A minibinder against a Paenibacillus DUF3221 domain-containing protein

The surface covered by the binder ran from a helical stretch near the target's N-terminus, across strands bearing both hydrophobic and acidic side chains, to a loop of serines and glutamines. The target was a DUF3221 domain-containing protein from Paenibacillus, and the 91-residue binder met it with its first two helices, a loop and the start of its third helix.

Target sequence: MSIEVPTLKERVYESKNESFCSSESELFIGTIHTVDTDNQRILVISQLQKEDLNEDYKKLVASGEYSQAIWVSKVAPSKYKQGDGIEVFYEGSDDSFPAQVTTKKINRLK

Starting binder: NKLEERLRRYFNVVDELAEELEKKGFSEARIKQLLYNSIEDAYKIIYKLKYGKKPRGPFRFNKSIAELFEDEEYTEKFLKLLREIVEKELQ

Structure prediction before any mutation:
């Protein structure tokens, strides 16, 4: 039985930075490392260092250096480029690592 | 209730830090990235302090914050650390 925090939105809605406190979706901010055209997903890694941008993602995941990474599924691959900063709003994820999420909304950060 | 009060303190801190970064000339995008990274870093540190191990999976704002803020001591430690991390970037 999961216990949600149903009053979170009502009680904290007045924050100017409400994206960090929304009760309806989770936020993930990171850099696009891999655009997987075959599976229509993008790999987004939080705090990705520039020298790792061109490193094989399987090696990065195996290294344990990045604990915050997600596959954003069901995206149009042509819209996204390696190295782009994005924010991803999502509601659910699986238990894998990197977790696979279905986005509610994606915005580019410049 | 106590959780609501602690969440209000958290959002006030976040808003205050965002304003300080804006005054320093940071763009909106850079402020979001810096705050997200700082919140993530503070969470990982306090999580390890509380549970003795690193958290697994993506940081979950709603669930993670609510669970952490069930204890006043960890709430204060988290907010203090968040301020310290961001203010270090302001110097």

All structures here were computed, and every effect on binding was a judgment of a modelled interface, not a measurement. Each candidate was built on and compared with the reference, the best design up to that point.

For the first candidate, P58I, the predicted result was a large gain in binding over the starting design. The proline, in the binder's loop, had only grazed target Q68 and A99, whereas isoleucine settled against I70 and A99. A branched hydrocarbon probably filled this hydrophobic patch better than the compact ring, outweighing the loss of a hydrogen bond from binder K44 to target S67. This candidate became the reference.

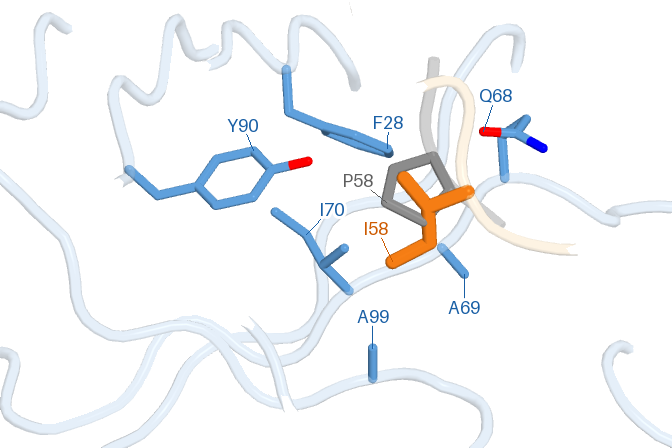
P58I near target F28, Q68, I70 and A99, with the old side chain gray, the new one orange and target residues blue. Only one of the repeated predictions is pictured each time, with dashes for its possible hydrogen bonds; a bond that most other predictions lack is treated as absent in the text.

The binder with K32Q was predicted to underperform the reference by a wide margin. On helix 2, the lysine had formed a salt bridge with target E87; glutamine hydrogen-bonded to target T7 instead. The binder shifted, gaining contacts near the target's N-terminus but losing others with F20 and C21. The charge pair may have helped hold it in register.

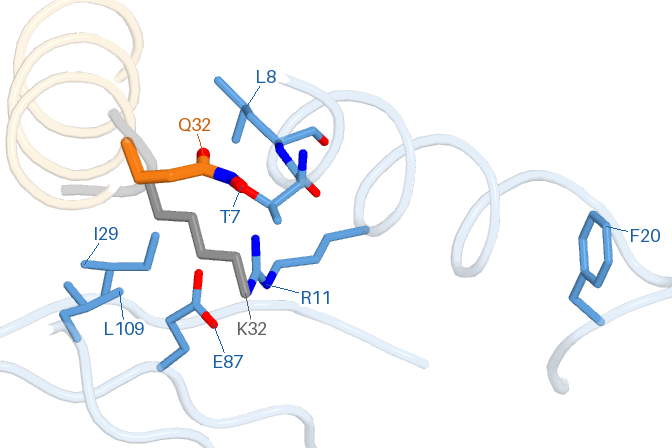
K32Q with target T7, F20 and E87.

The L35Q variant's modelled grip was no tighter or looser than before. This helix 2 leucine had rested against target F20, while glutamine only brushed L8. A new salt bridge between binder D15 and target K9 may have compensated, or the leucine may have contributed little.

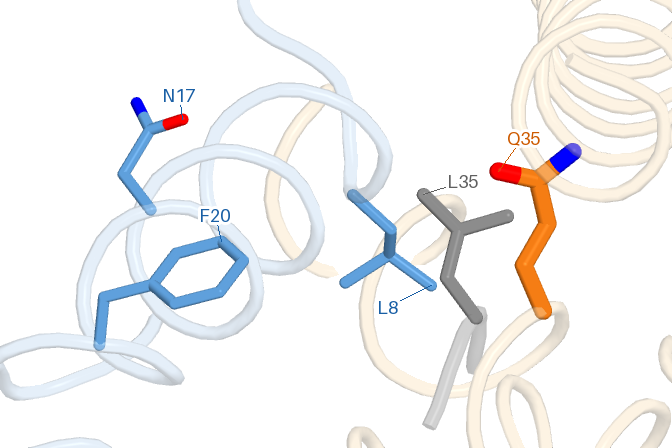
L35Q with target L8, N17 and F20.

With N37K, the target was expected to be held more weakly. Both side chains lay against target Q47 from helix 2, and contacts were even added elsewhere, so the contacts did not explain the loss. A long, positively charged residue may be a poor fit beside this loop.

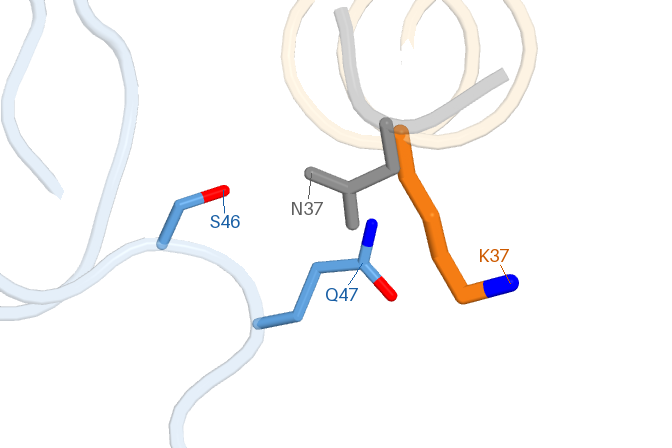
N37K with target S46 and Q47.

K63Y weakened the predicted interaction. At the start of helix 3, the lysine's backbone had hydrogen-bonded to target E26. Tyrosine lay against target C21 instead, and the binder moved, drawing its I39 and F61 away from target F20 and bringing its R8 near the like-charged target K16. Accommodating the ring seemed to cost more than it returned.

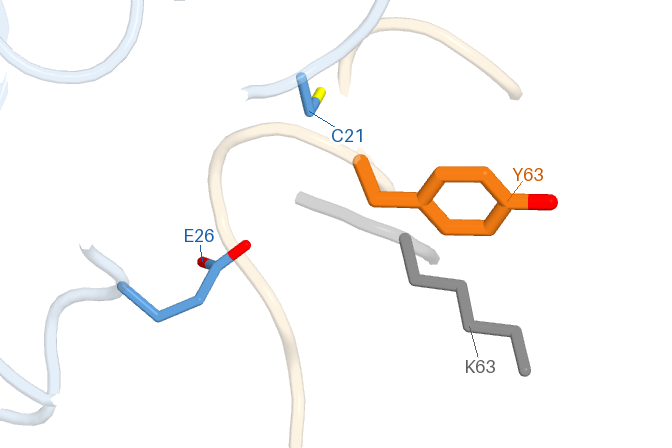
K63Y with target C21 and E26.

Applied to the reference, F61D strongly disfavored binding in the prediction. This binder loop phenylalanine had contacted target F20 and L27 while its backbone hydrogen-bonded to E26. With aspartate, the binder could not be placed reliably, so its contacts were unknown. A carboxylate would plausibly be unwelcome between hydrophobic side chains and a glutamate.

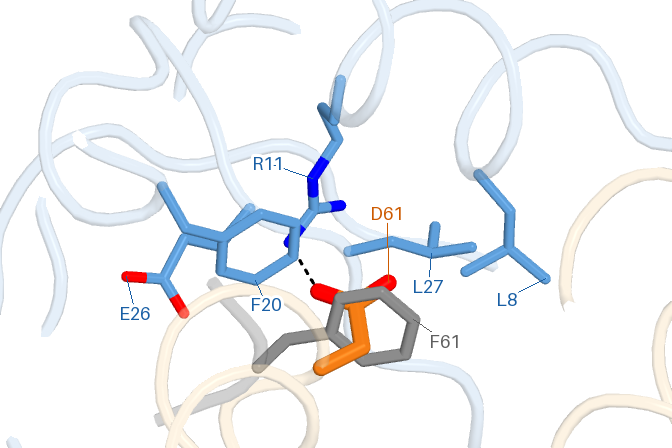
F61D with target F20, E26 and L27.

For K44R, the computed result was parity with the reference. Lysine and arginine alike only skimmed target S67 and Q68 from helix 2, so one loosely engaged positive side chain replaced another.

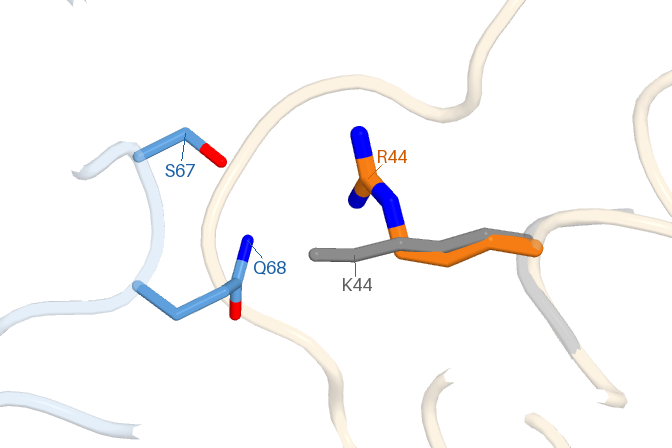
K44R with target S67 and Q68.

The binder with N37D/K44F was predicted to outbind the reference. Aspartate kept the asparagine's contact with target Q47, and phenylalanine lay against target Q68, which lysine had scarcely reached. The binder repositioned, and its E40 gained a hydrogen bond to Q47. Either the ring contact or the more negative helix 2 could have helped, but neither substitution was tested alone. Both were carried forward in the new reference.

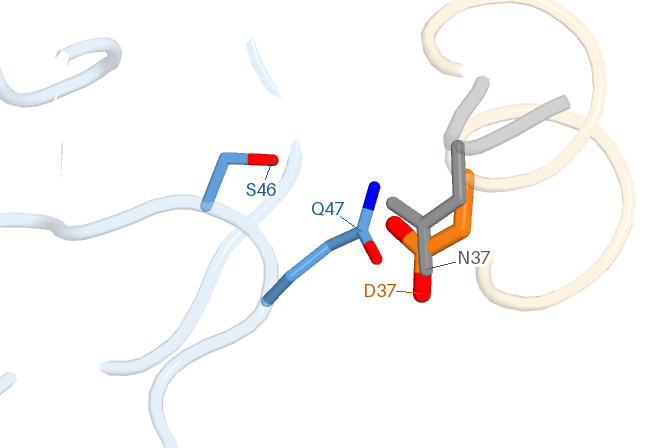
N37D, from the N37D/K44F candidate, with target S46 and Q47.

The K32R variant's predicted grip was much the same as before. Arginine preserved the salt bridge to target E87 and, with the binder somewhat displaced, also hydrogen-bonded to target S19 and contacted F20. Set beside K32Q, this suggested that the positive charge mattered more than the additional contacts.

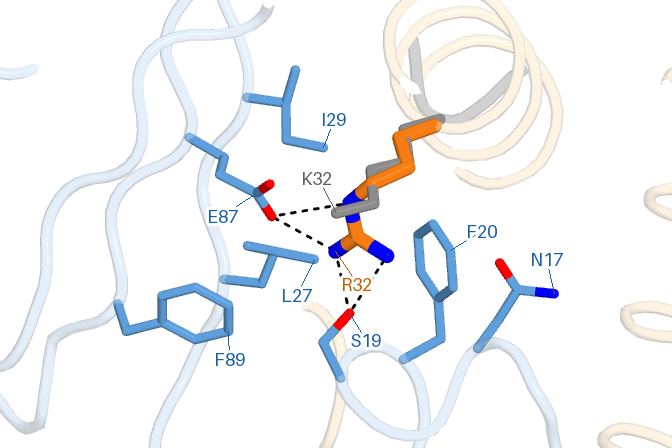
K32R with target S19, F20 and E87.

With E40M, the target was expected to be held about equally tightly. The helix 2 glutamate had hydrogen-bonded to target S46 and Q47; methionine lay along Q47 and Q68, while binder I58 lost contact with target A99. Exposed hydrogen bonds compete with water, which may be why nonpolar contact could stand in for them.

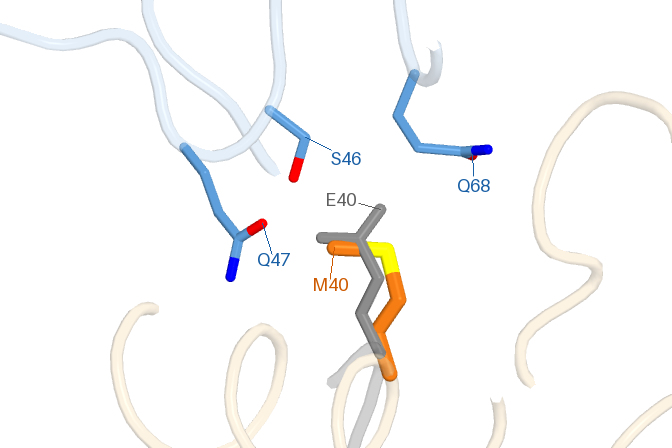
E40M with target S46, Q47 and Q68.

E4N left the modelled interaction essentially alone. Near the start of helix 1, glutamate had been at the fringe of target Y13, and asparagine found no lasting partner. There was apparently little to lose here.

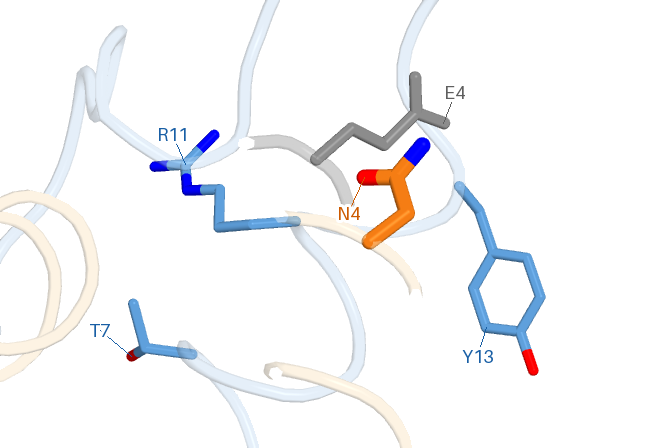
E4N with target T7, R11 and Y13.

Applied to the reference, F11Y/F44W disfavored predicted binding. On helix 1, tyrosine kept the phenylalanine's contact with target Y13 and added V12. On helix 2, tryptophan gave up target Q68 and only grazed S67. The larger ring may have fitted poorly, though the new tyrosine hydroxyl could also have been responsible.

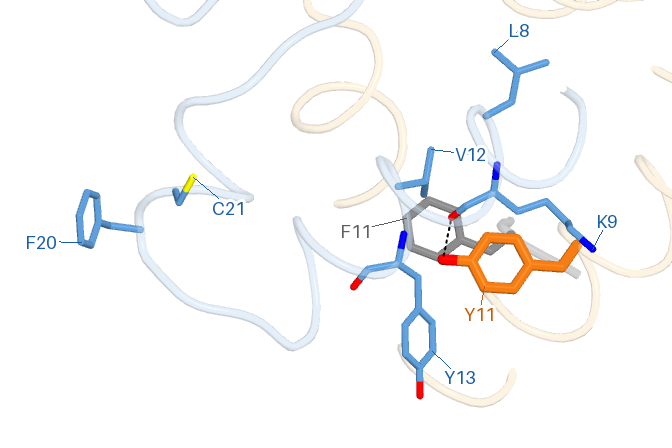
F11Y, from the F11Y/F44W candidate, with target K9, V12 and Y13.

For K32V/F44Y, the computed result was a large loss. Valine touched target L109 but could not replace the salt bridge to E87. Tyrosine hydrogen-bonded to target Q68, while binder E40 lost its bond to Q47. Given K32Q, the missing charge was the likelier cause, although the tyrosine's share could not be separated.

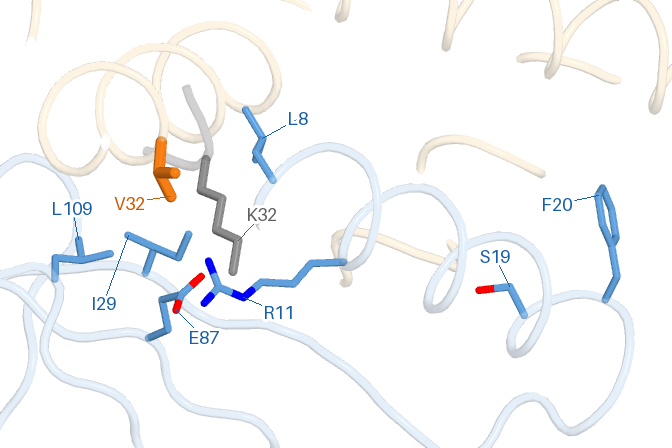
K32V, from the K32V/F44Y candidate, with target I29, E87 and L109.

The binder with D41S matched the reference in predicted binding. Serine kept the aspartate's hydrogen bond from helix 2 to target Q47, and the backbone of binder D37 also bonded to that glutamine. A neutral amide partner seemed not to require a charge at position 41.

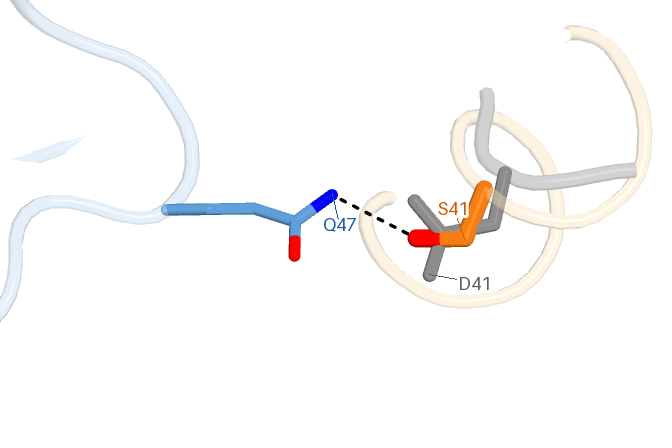
D41S with target Q47.

The R8K variant's computed grip was neither tighter nor looser. The helix 1 arginine had leaned on target Y13, and lysine made no persistent contact, suggesting that this pairing had been worth little.

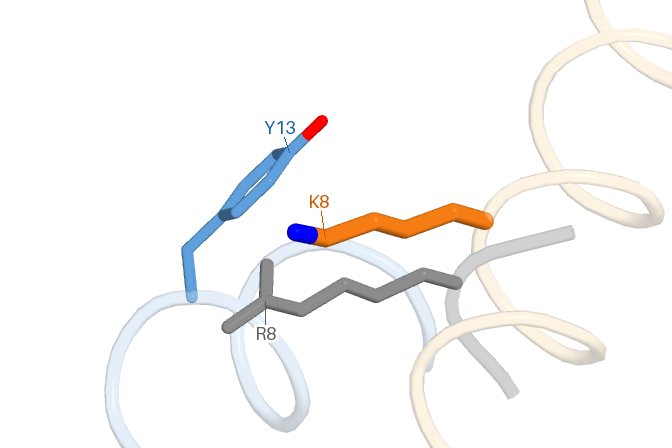
R8K with target Y13.

With S64D, the target was expected to be held more tightly. Neither residue consistently touched the target, so direct contacts offered no explanation. Aspartate often stabilizes the first turn of a helix, and might have steadied helix 3 just beyond the binder residues that engage target E26. The substitution was carried forward into the reference.

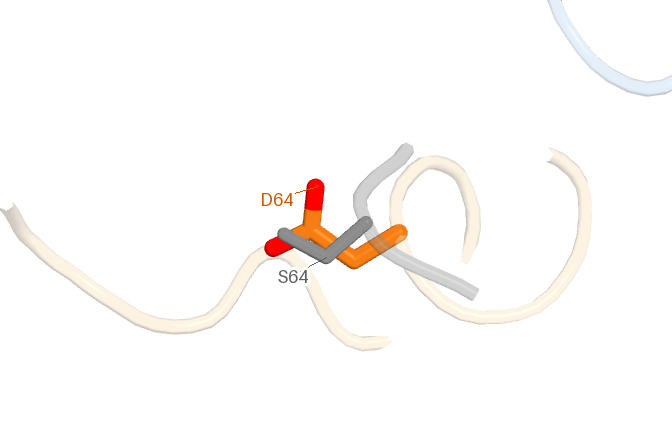
S64D, with no target residue close enough to be drawn.

Y36R greatly weakened the predicted interaction. The helix 2 tyrosine had lain across target L27, F28 and I29 and hydrogen-bonded to the L27 backbone. Arginine still reached L27 and I29 but lost F28 and the hydrogen bond, and binder F61 also left target L27. A flexible, charged chain was probably a poor substitute for a ring that covered the strand and bonded to its edge.

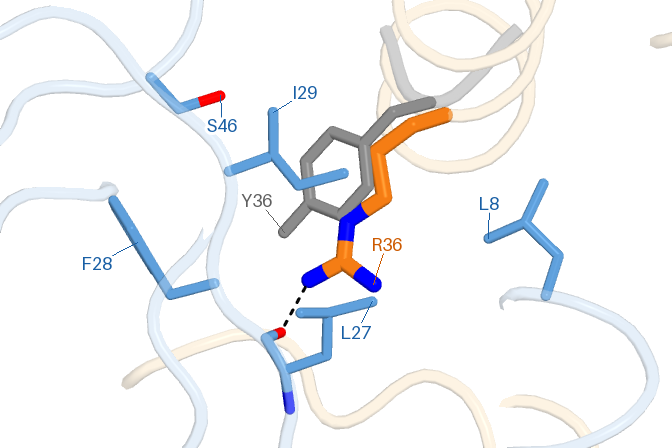
Y36R with target L27, F28 and I29.

Applied to the reference, D41N was binding-neutral in the prediction. Asparagine retained the hydrogen bond to target Q47, as serine had. A salt bridge appeared between binder E4 and target K16, without evident benefit.

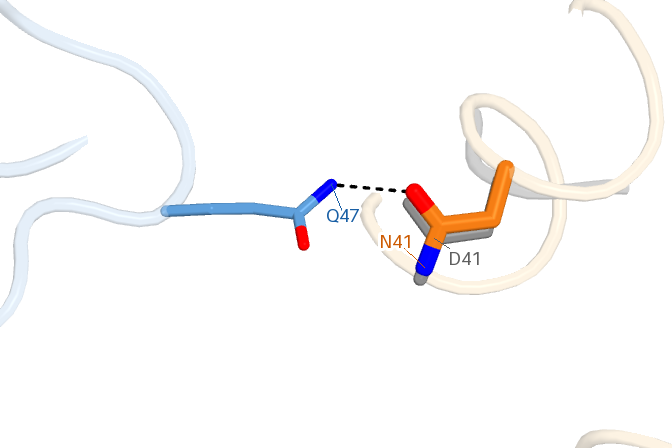
D41N with target Q47.

For A18V, the predicted result was parity with the reference. On helix 1, alanine had touched target I3 and valine touched V5 instead, apparently an even trade along the target's N-terminal tail.

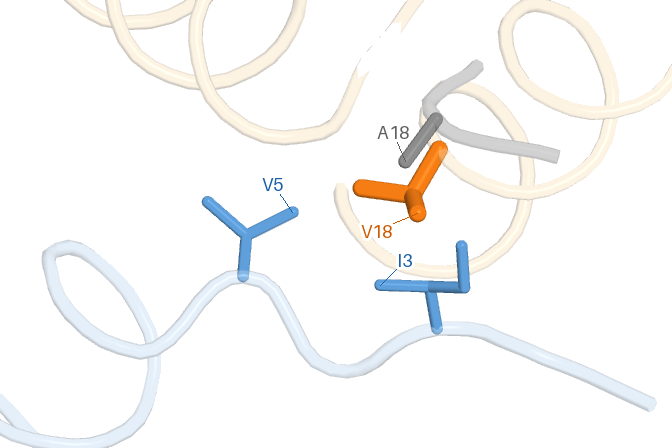
A18V with target I3 and V5.

The best design overall carried N37D/K44F/P58I/S64D. Its interface was modelled with confidence, and its predicted binding was far better than that of the starting design.

Final binder: NKLEERLRRYFNVVDELAEELEKKGFSEARIKQLLYDSIEDAYFIIYKLKYGKKPRGIFRFNKDIAELFEDEEYTEKFLKLLREIVEKELQ

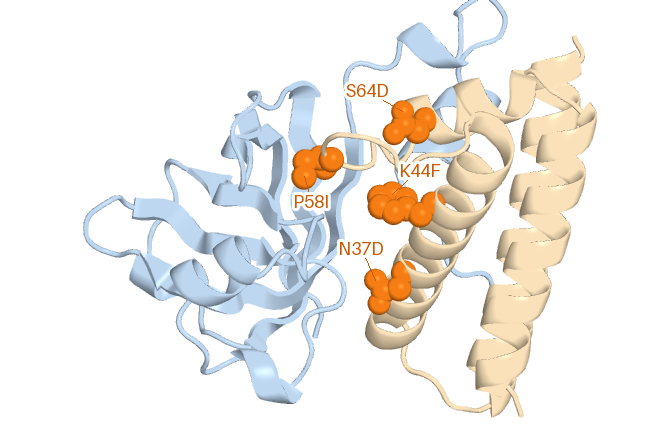
The whole final complex, with the target pale blue, the binder pale orange and side chains that differ from the start as orange spheres.

The predictions favored a binder anchored on the target's strands. That meant a branched hydrophobe, isoleucine, at binder position 58 against target F28, I70 and A99; tyrosine at 36 across target L27 to I29; phenylalanine at 61 beside target L27; and lysine or arginine at 32 to pair with target E87. Backbone hydrogen bonds from binder residues 61 to 63 to target E26, and from 57 and 59 to target Q68, accompanied these anchors. Aspartate at 37 and phenylalanine at 44 were favored as a pair, and aspartate at 64 was favored without a direct contact. Position 41 accepted each small hydrogen-bonding residue tried, and positions 4, 8, 18, 35 and 40 tolerated their substitutions.

The changes to avoid, by the same predictions, were removing the positive charge at binder position 32, replacing the ring at 36 or 61 with a charged side chain, and placing lysine at 37 or tyrosine at 63. Tryptophan and tyrosine at 44 remained in doubt, having appeared only in disfavored pairs. Extra contacts at the rim seemed to count for little, and the predictions favored keeping the hydrophobic anchors and the salt bridge to target E87 intact.